The target was a protein containing an RNA polymerase sigma factor 70 region 1.1 domain, from an unclassified member of Candidatus Eisenbacteria. The sequence used may represent only one domain of it.

Target sequence: MVRLGKEDAEQLLKGKTPREIYEIVRDRVSKAPDASINDFFETLDWVVKEGYATEEELEAVEEENN

The starting binder was an antibody Fv: VH: QVQLVQSGAEVKKPGSSVKVSCKASGGTISNIIISWVRQAPGQGLEWMGWILEFLSKNNYAQKFQGRVIITADESSNTAYMELNSLKSEDTAVYYCAKLSGDKDSALWSRLDFYLGIWGQGTMVTVSS VL: DIVLTQTPLSLPVSLGDQASISCRSSQSLEDDDGYSSLHWYLQKPGQSPKLLIYKVSNRASGVPDRFSGSGSGTDFTLKISRVEAEDLGVYFCSQTTSPFSYTFGAGTKLELK

A model of the two together, with the target as the first chain:
Amino acid sequence: MVRLGKEDAEQLLKGKTPREIYEIVRDRVSKAPDASINDFFETLDWVVKEGYATEEELEAVEEENN
Amino acid sequence: QVQLVQSGAEVKKPGSSVKVSCKASGGTISNIIISWVRQAPGQGLEWMGWILEFLSKNNYAQKFQGRVIITADESSNTAYMELNSLKSEDTAVYYCAKLSGDKDSALWSRLDFYLGIWGQGTMVTVSS
Amino acid sequence: DIVLTQTPLSLPVSLGDQASISCRSSQSLEDDDGYSSLHWYLQKPGQSPKLLIYKVSNRASGVPDRFSGSGSGTDFTLKISRVEAEDLGVYFCSQTTSPFSYTFGAGTKLELK
């Protein structure tokens, strides 16, 4: 999981669209040498759990990328 | 329905290198996890490493660390496996394979942990 | 590292026989959610391996219902209820304990007597 404090997460994610959130998480994981592929998906799970986006919304972004 | 087509057979001398290509169709190589697996004649399967270009991540099996380089080229939609310092024990068929997922959960199905789509294999023979 | 041990390594059969192949893991494959990422592949002569069973007991698309998988923890079994000629080849079990790092069993060759 990419490390996000609650206050840092609100600053990064509040008011963002699901696509913007998806790309923020992608960028942070790709730039973090210690982050794994699991961290990407665990972070998206956390994003859904905290209410920044729904699973369906993030799945739609992923489908658009393909 | 991703399909993976690999480059042709190679004959190499000990100490040289080989670079096998794996071209994807029906999907975008940078968005899928490509694993490389080899099989020596009459032997089992041996995982070598994987790449996901989308996240700029790769990993190599400890046995191959320092000798293998796995890359992907988005513009040609092709993944590559380069094995350096070849030995006769590296004689094998080399496969690329795509991680495939359960379609019941579209977002998380990319993490299903099985190799569902395989290339046709590339025979690499290392002989002195 | 996790070791997968398949038995038998060679399984001579007659067509119509039931066949049973074992895969044993050196440690439990069960994750925190109770799932085991234990898979079975079939490699027919001259072909690439193909997925047969995923996550212990789920048949891949197009796999006949004469194939079944079972097991938990460290002990897993693949069964073929009535062997047909197209079933001949080498069967591999595999697992992953972390994302996308795979271990394979040595294989079981299903061959005619």

The site was largely helical, with nonpolar residues such as V29, I37, F40, F41 and L44 and acidic ones such as D45, E55, E59 and E62. Binder residues carry the prefix H: or L: for the heavy or light chain, and target residues carry none. Numbering is sequential along each chain and follows no antibody scheme.

All structures and outcomes here came from computation, and none was checked by experiment. In each round, a script applied one or more swaps to the template, the best design up to that point, and the variant was compared with it.

## Round 1: CDR-H2 and CDR-H3

H:L55W + H:W108M produced a large predicted loss. In the template, H:L55 nestled among R26, V29, I37 and F40, while H:W108 lay against F41, L44 and D45. The variant could not be placed reliably on the target. Tryptophan may have crowded the first patch, or methionine may have covered too little of the second. The starting design remained the template.

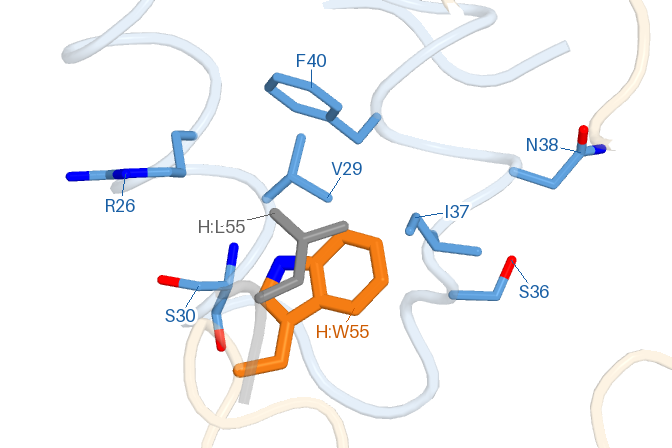
H:L55W near R26, V29, I37 and F40, with the old side chain in gray, the new one in orange and target residues in blue. These views use one predicted model apiece and draw its polar contacts as dashes; some don't hold up in repeat predictions, and the text doesn't count them.

## Round 2: CDR-H2

H:F54I was disfavored by the calculation and set aside. H:F54 had rested against Y22, R26 and F40 and made a backbone hydrogen bond to R26. With isoleucine, no dependable binding arrangement emerged. Both side chains are hydrophobic, so the flat ring probably mattered, as it suits aromatic neighbors and the face of an arginine.

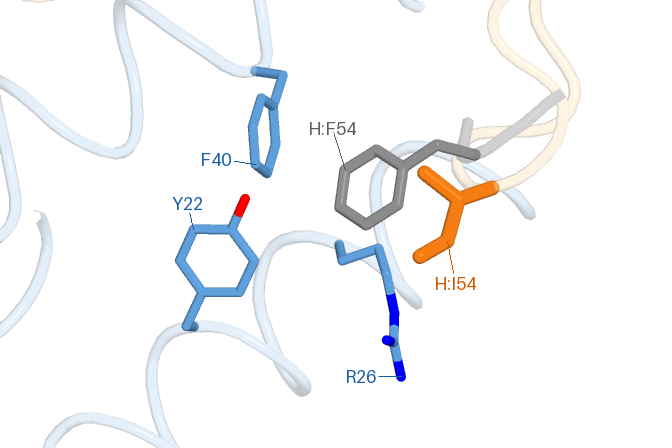
H:F54I beside Y22, R26 and F40.

## Round 3: CDR-H3

H:L107G was predicted to be damaging and was not kept. The leucine had touched L58, E59 and E62, and the model found no convincing placement without it. Glycine removes the side chain and loosens the backbone, so both packing and loop shape may have suffered.

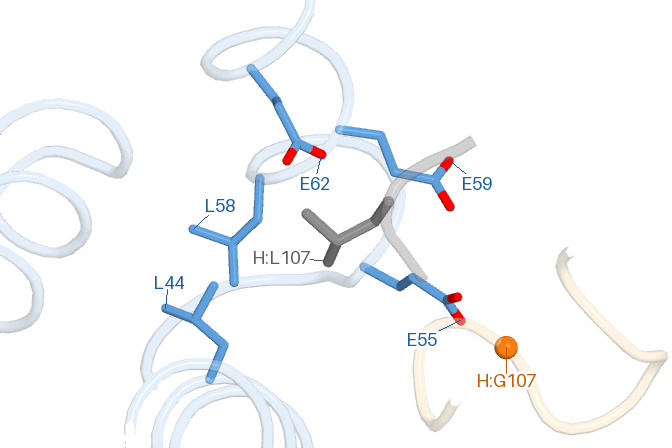
H:L107G near L58, E59 and E62, with the variant overlaid on the earlier design's pose.

## Round 4: CDR-H2 and CDR-H3

The calculation disfavored H:K57W + H:S105R, and the template stood. H:K57 had hydrogen-bonded to the backbone of V29, A32 and A35 while lying along V29 and I37. H:S105 had only grazed E55 and E59. The variant's position was uncertain. Tryptophan cannot reproduce the way a lysine amino group engages several carbonyls, a plausible cause, although the arginine may also have contributed.

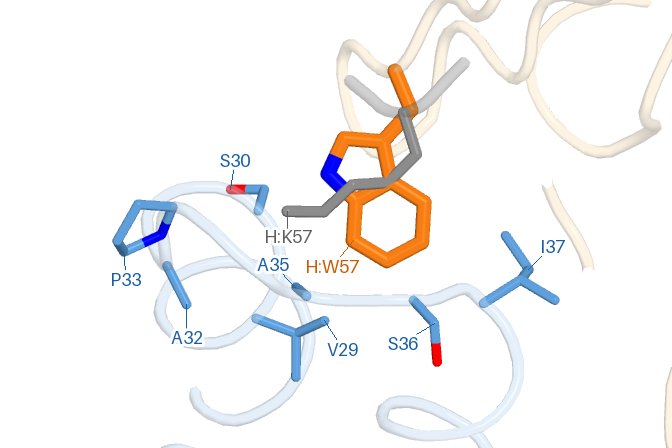
H:K57W near V29, A32, A35 and I37.

## Round 5: CDR-H3

H:L107H gave a predicted loss and was discarded. Histidine placed a polar ring where leucine had met L58, E59 and E62, and no reliable complex resulted. Together with the glycine result, this suggested that the position needed leucine's shape or nonpolar character, and that bulk alone was insufficient.

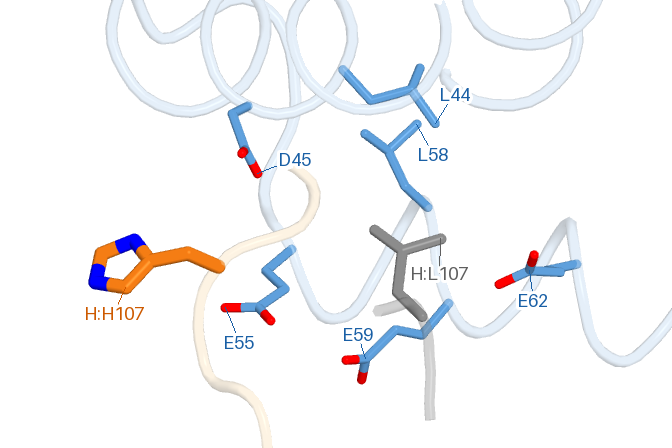
H:L107H near L58, E59 and E62, with the variant overlaid on the earlier design's pose.

## Round 6: CDR-H3 and CDR-L3

H:R110K + L:P99S was predicted to be advantageous and became the template. H:R110 had formed a salt bridge with E62, and L:P99 had touched N38, yet neither replacement kept a stable contact. Elsewhere, H:K103 gained salt bridges with E55 and E59, H:L107 came to rest on D45, and H:L111 left F41. The benefit therefore seemed indirect, arising from a resettled CDR-H3 that brought another positive charge to the acidic surface. Neither swap could be credited alone.

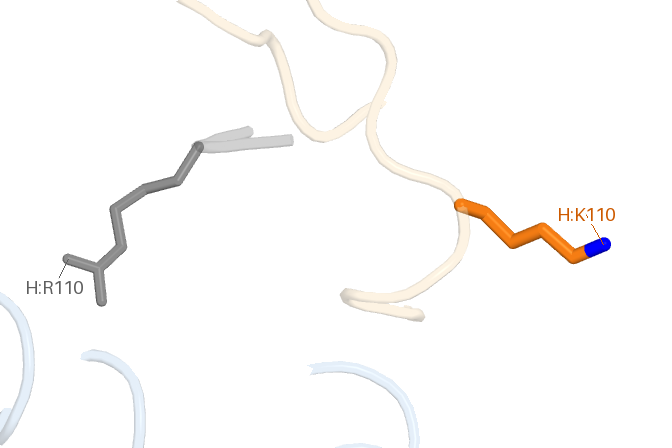
H:R110K, with the old binder overlaid on the new pose and no target residue near enough to be drawn.

## Round 7: CDR-H3

H:F113Y led to a predicted loss, so phenylalanine stayed. Both rings lay against F41, and the contacts did not explain the difference. One possibility was that tyrosine's hydroxyl sat in a nonpolar environment without a hydrogen-bonding partner.

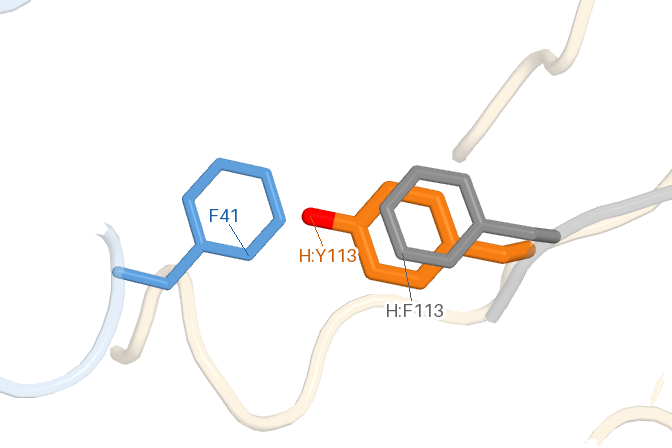
H:F113Y beside F41.

## Round 8: CDR-H3

H:A106G was favored by the calculation and carried forward. Alanine had only brushed D45 and E55, and glycine only brushed E55, but H:L111 regained its contact with F41. Removing the methyl group may have relieved crowding or allowed a backbone turn that seated the loop better.

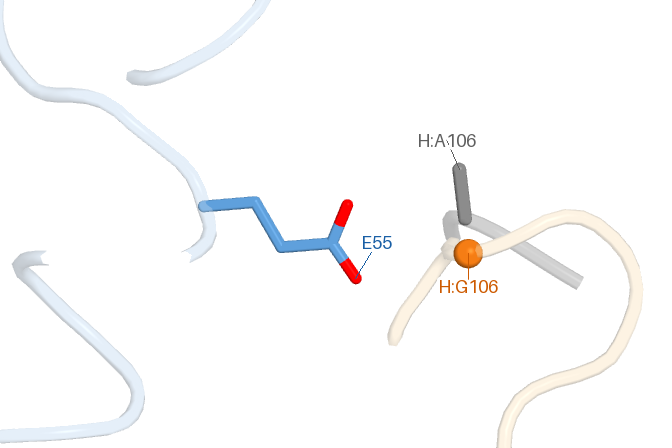
H:A106G near E55.

## Round 9: CDR-H3

H:K103R + H:L111V brought a predicted gain, and both swaps entered the template. Arginine preserved lysine's salt bridges with E55 and E59 and its packing against E55, and it also lay along E59. Valine had no lasting hold on F41, and H:W108 lost contact with E59. The broad guanidinium group of arginine is well suited to neighboring carboxylates and may have driven the gain, although it was not tested separately.

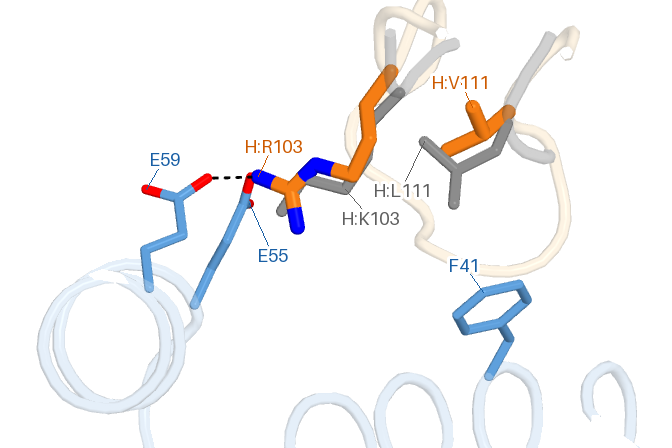
H:K103R + H:L111V with F41, E55 and E59.

## Round 10: CDR-H3

H:L107S + H:W108F was predicted to be damaging and was dropped. Serine replaced leucine's packing on D45 with a hydrogen bond. By this stage H:W108 spanned F41, L44, V48, E55, L58 and E62, with a hydrogen bond to E62 and a backbone hydrogen bond to D45.

Phenylalanine kept most of this and touched E59, but lost V48 and the bond to E62, consistent with a smaller ring that lacks the indole NH. H:R103 also traded its salt bridge with E55 for one with E62. The new polar contacts apparently did not repay what was lost.

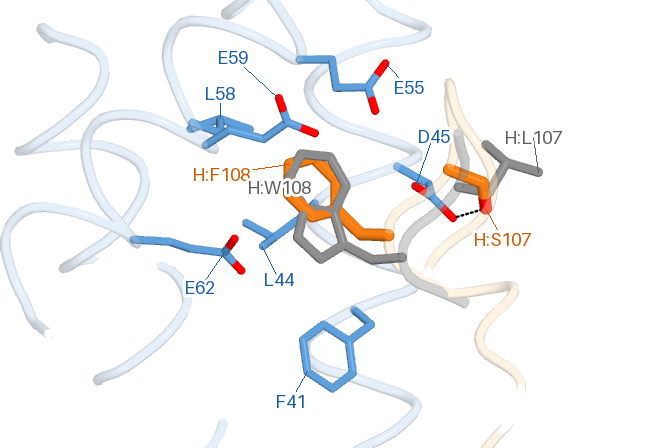
H:L107S + H:W108F among F41, L44, D45, E55, L58, E59 and E62.

## Round 11: CDR-H2 and CDR-H3

A large predicted loss followed H:L52R + H:L107Q, leaving the template unchanged. H:L52 had packed against I37 and H:L107 against D45, and the variant had no well-defined position on the target. Burying a charge beside I37 would be costly, but other replacements of H:L107 had also fared poorly, so either swap could have been responsible.

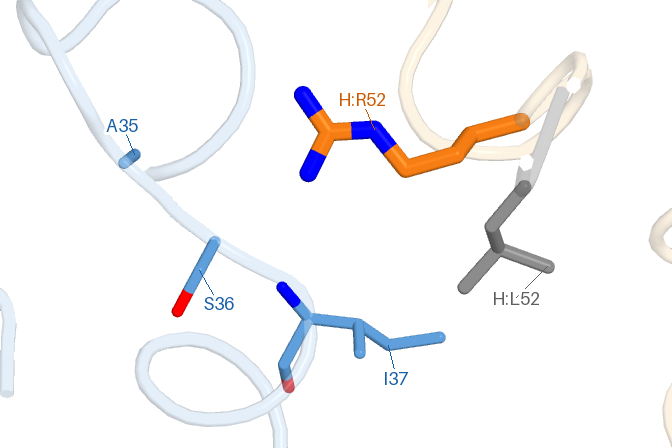
H:L52R near A35, S36 and I37.

## Round 12: CDR-H2 and CDR-H3

H:K57N + H:R103H was strongly disfavored by the calculation and was not retained. No trustworthy complex was obtained. Asparagine was probably too short to follow lysine to the backbone of V29, A32 and A35. Histidine, shorter than arginine and mostly neutral, was unlikely to sustain the salt bridges with E55 and E59. The pair thus removed long, positive side chains from separate parts of the interface.

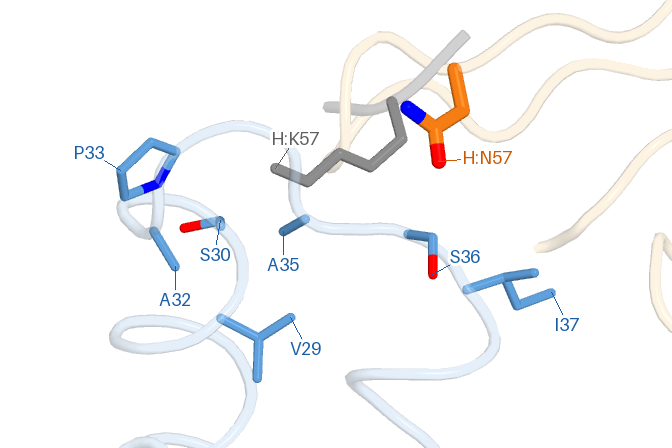
H:K57N near V29, A32, A35 and I37.

## Round 13: CDR-H3 and CDR-L3

For H:L107R + L:S98D the result was a predicted loss, and the template was kept. Arginine gave up leucine's packing on D45 and merely skimmed D45 and E55, forming no salt bridge. Aspartate made a backbone hydrogen bond to N38, which serine had scarcely reached. Meanwhile, H:W108 gained E59 but lost V48. A positive charge near acidic residues seemed to offer little unless it could pair with them, though the aspartate's share of the loss was unknown.

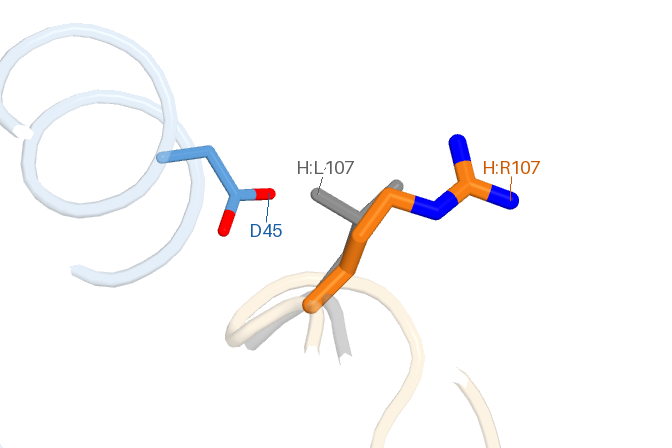
H:L107R beside D45.

## Round 14: CDR-H1 and CDR-H3

H:N31F + H:G106I was predicted to be highly damaging and was rejected. Phenylalanine leaned on N65 but could not keep asparagine's hydrogen bond to its backbone. Isoleucine made only marginal contact with F41 and E62. In addition, H:R103 lost its packing and salt bridge with E55, and H:L55 lost V29. A branched side chain may have distorted the loop, in keeping with the earlier preference for glycine over alanine, but its effect was not isolated.

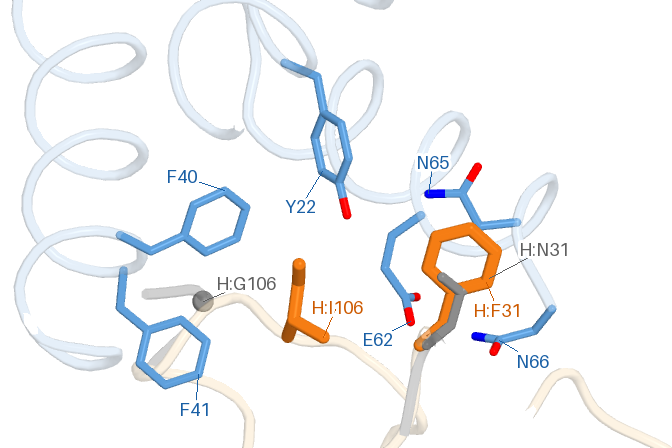
H:N31F + H:G106I near F41, E62 and N65, with the old binder overlaid on the new pose.

## Round 15: CDR-H2 and CDR-H3

The calculation strongly disfavored H:F54L + H:R103Y, and neither swap was adopted. The model could not settle on a binding arrangement. Leucine, like isoleucine before it, offered no ring to Y22, R26 and F40, while tyrosine offered no charge to E55 and E59. Both changes plausibly contributed.

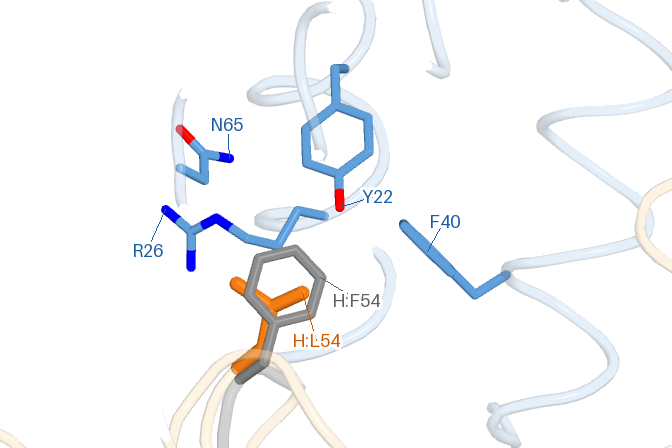
H:F54L beside Y22, R26 and F40.

## Round 16: CDR-H3 and CDR-L2

H:W108R + L:N58T gave a large predicted loss and did not replace the template. Arginine kept the backbone hydrogen bond to D45 and lay against that residue, but lost tryptophan's broad coverage, including F41, L44, V48 and L58. H:R103 also let go of E55, and H:L107 of D45. Neither residue at L:58 engaged the target consistently, so the missing indole was the likelier cause.

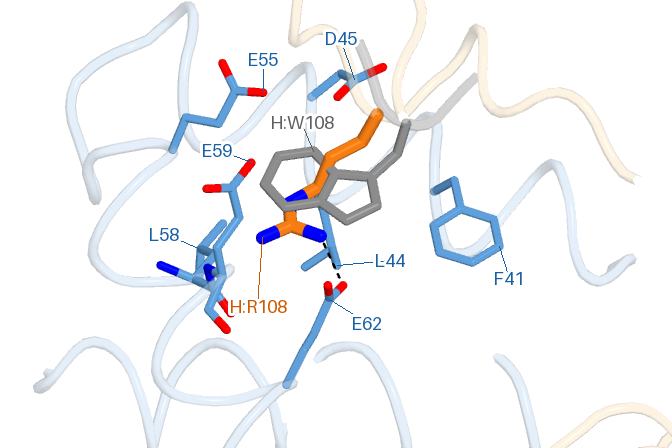
H:W108R among F41, L44, D45, E55, L58, E59 and E62.

## The resulting design

The best design was the template from round 9, carrying H:K103R + H:A106G + H:R110K + H:L111V + L:P99S. It showed a large predicted gain over the start, and its interface was modelled with moderate confidence.

Final sequence: VH: QVQLVQSGAEVKKPGSSVKVSCKASGGTISNIIISWVRQAPGQGLEWMGWILEFLSKNNYAQKFQGRVIITADESSNTAYMELNSLKSEDTAVYYCAKLSGDRDSGLWSKVDFYLGIWGQGTMVTVSS VL: DIVLTQTPLSLPVSLGDQASISCRSSQSLEDDDGYSSLHWYLQKPGQSPKLLIYKVSNRASGVPDRFSGSGSGTDFTLKISRVEAEDLGVYFCSQTTSSFSYTFGAGTKLELK

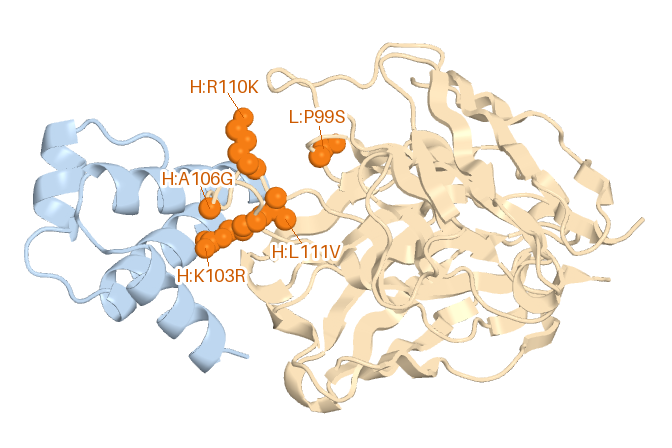
The whole final complex, with the target in pale blue, the binder in pale orange and the side chains that differ from the start as orange spheres.

## What the target asked of a binder

Around I37 and F40, the predictions favored a close nonpolar fit. H:I33, H:W50, H:L52, H:L55 and L:F100 surrounded I37, and an aromatic ring at H:54 met Y22, R26 and F40. Beside them, lysine at H:57 reached the target's backbone, and asparagine at H:31 did the same at N65.

Around F41 and the acidic residues, they favored tryptophan at H:108, a long positive side chain at H:103 for E55 and E59, leucine at H:107, glycine at H:106 and phenylalanine at H:113. H:S109 added packing on F41 and E42 and hydrogen bonds to D45, though it was never varied.

The predictions argued against removing the ring at H:54, replacing H:L107 or adding a hydroxyl at H:113. Evidence from paired swaps also cautioned against replacing H:K57 or H:W108, removing the charge at H:103, adding bulk at H:55 or H:106, and placing a charge against I37. Although the target was acidic, positive residues appeared useful chiefly where they reached a partner without displacing nonpolar packing.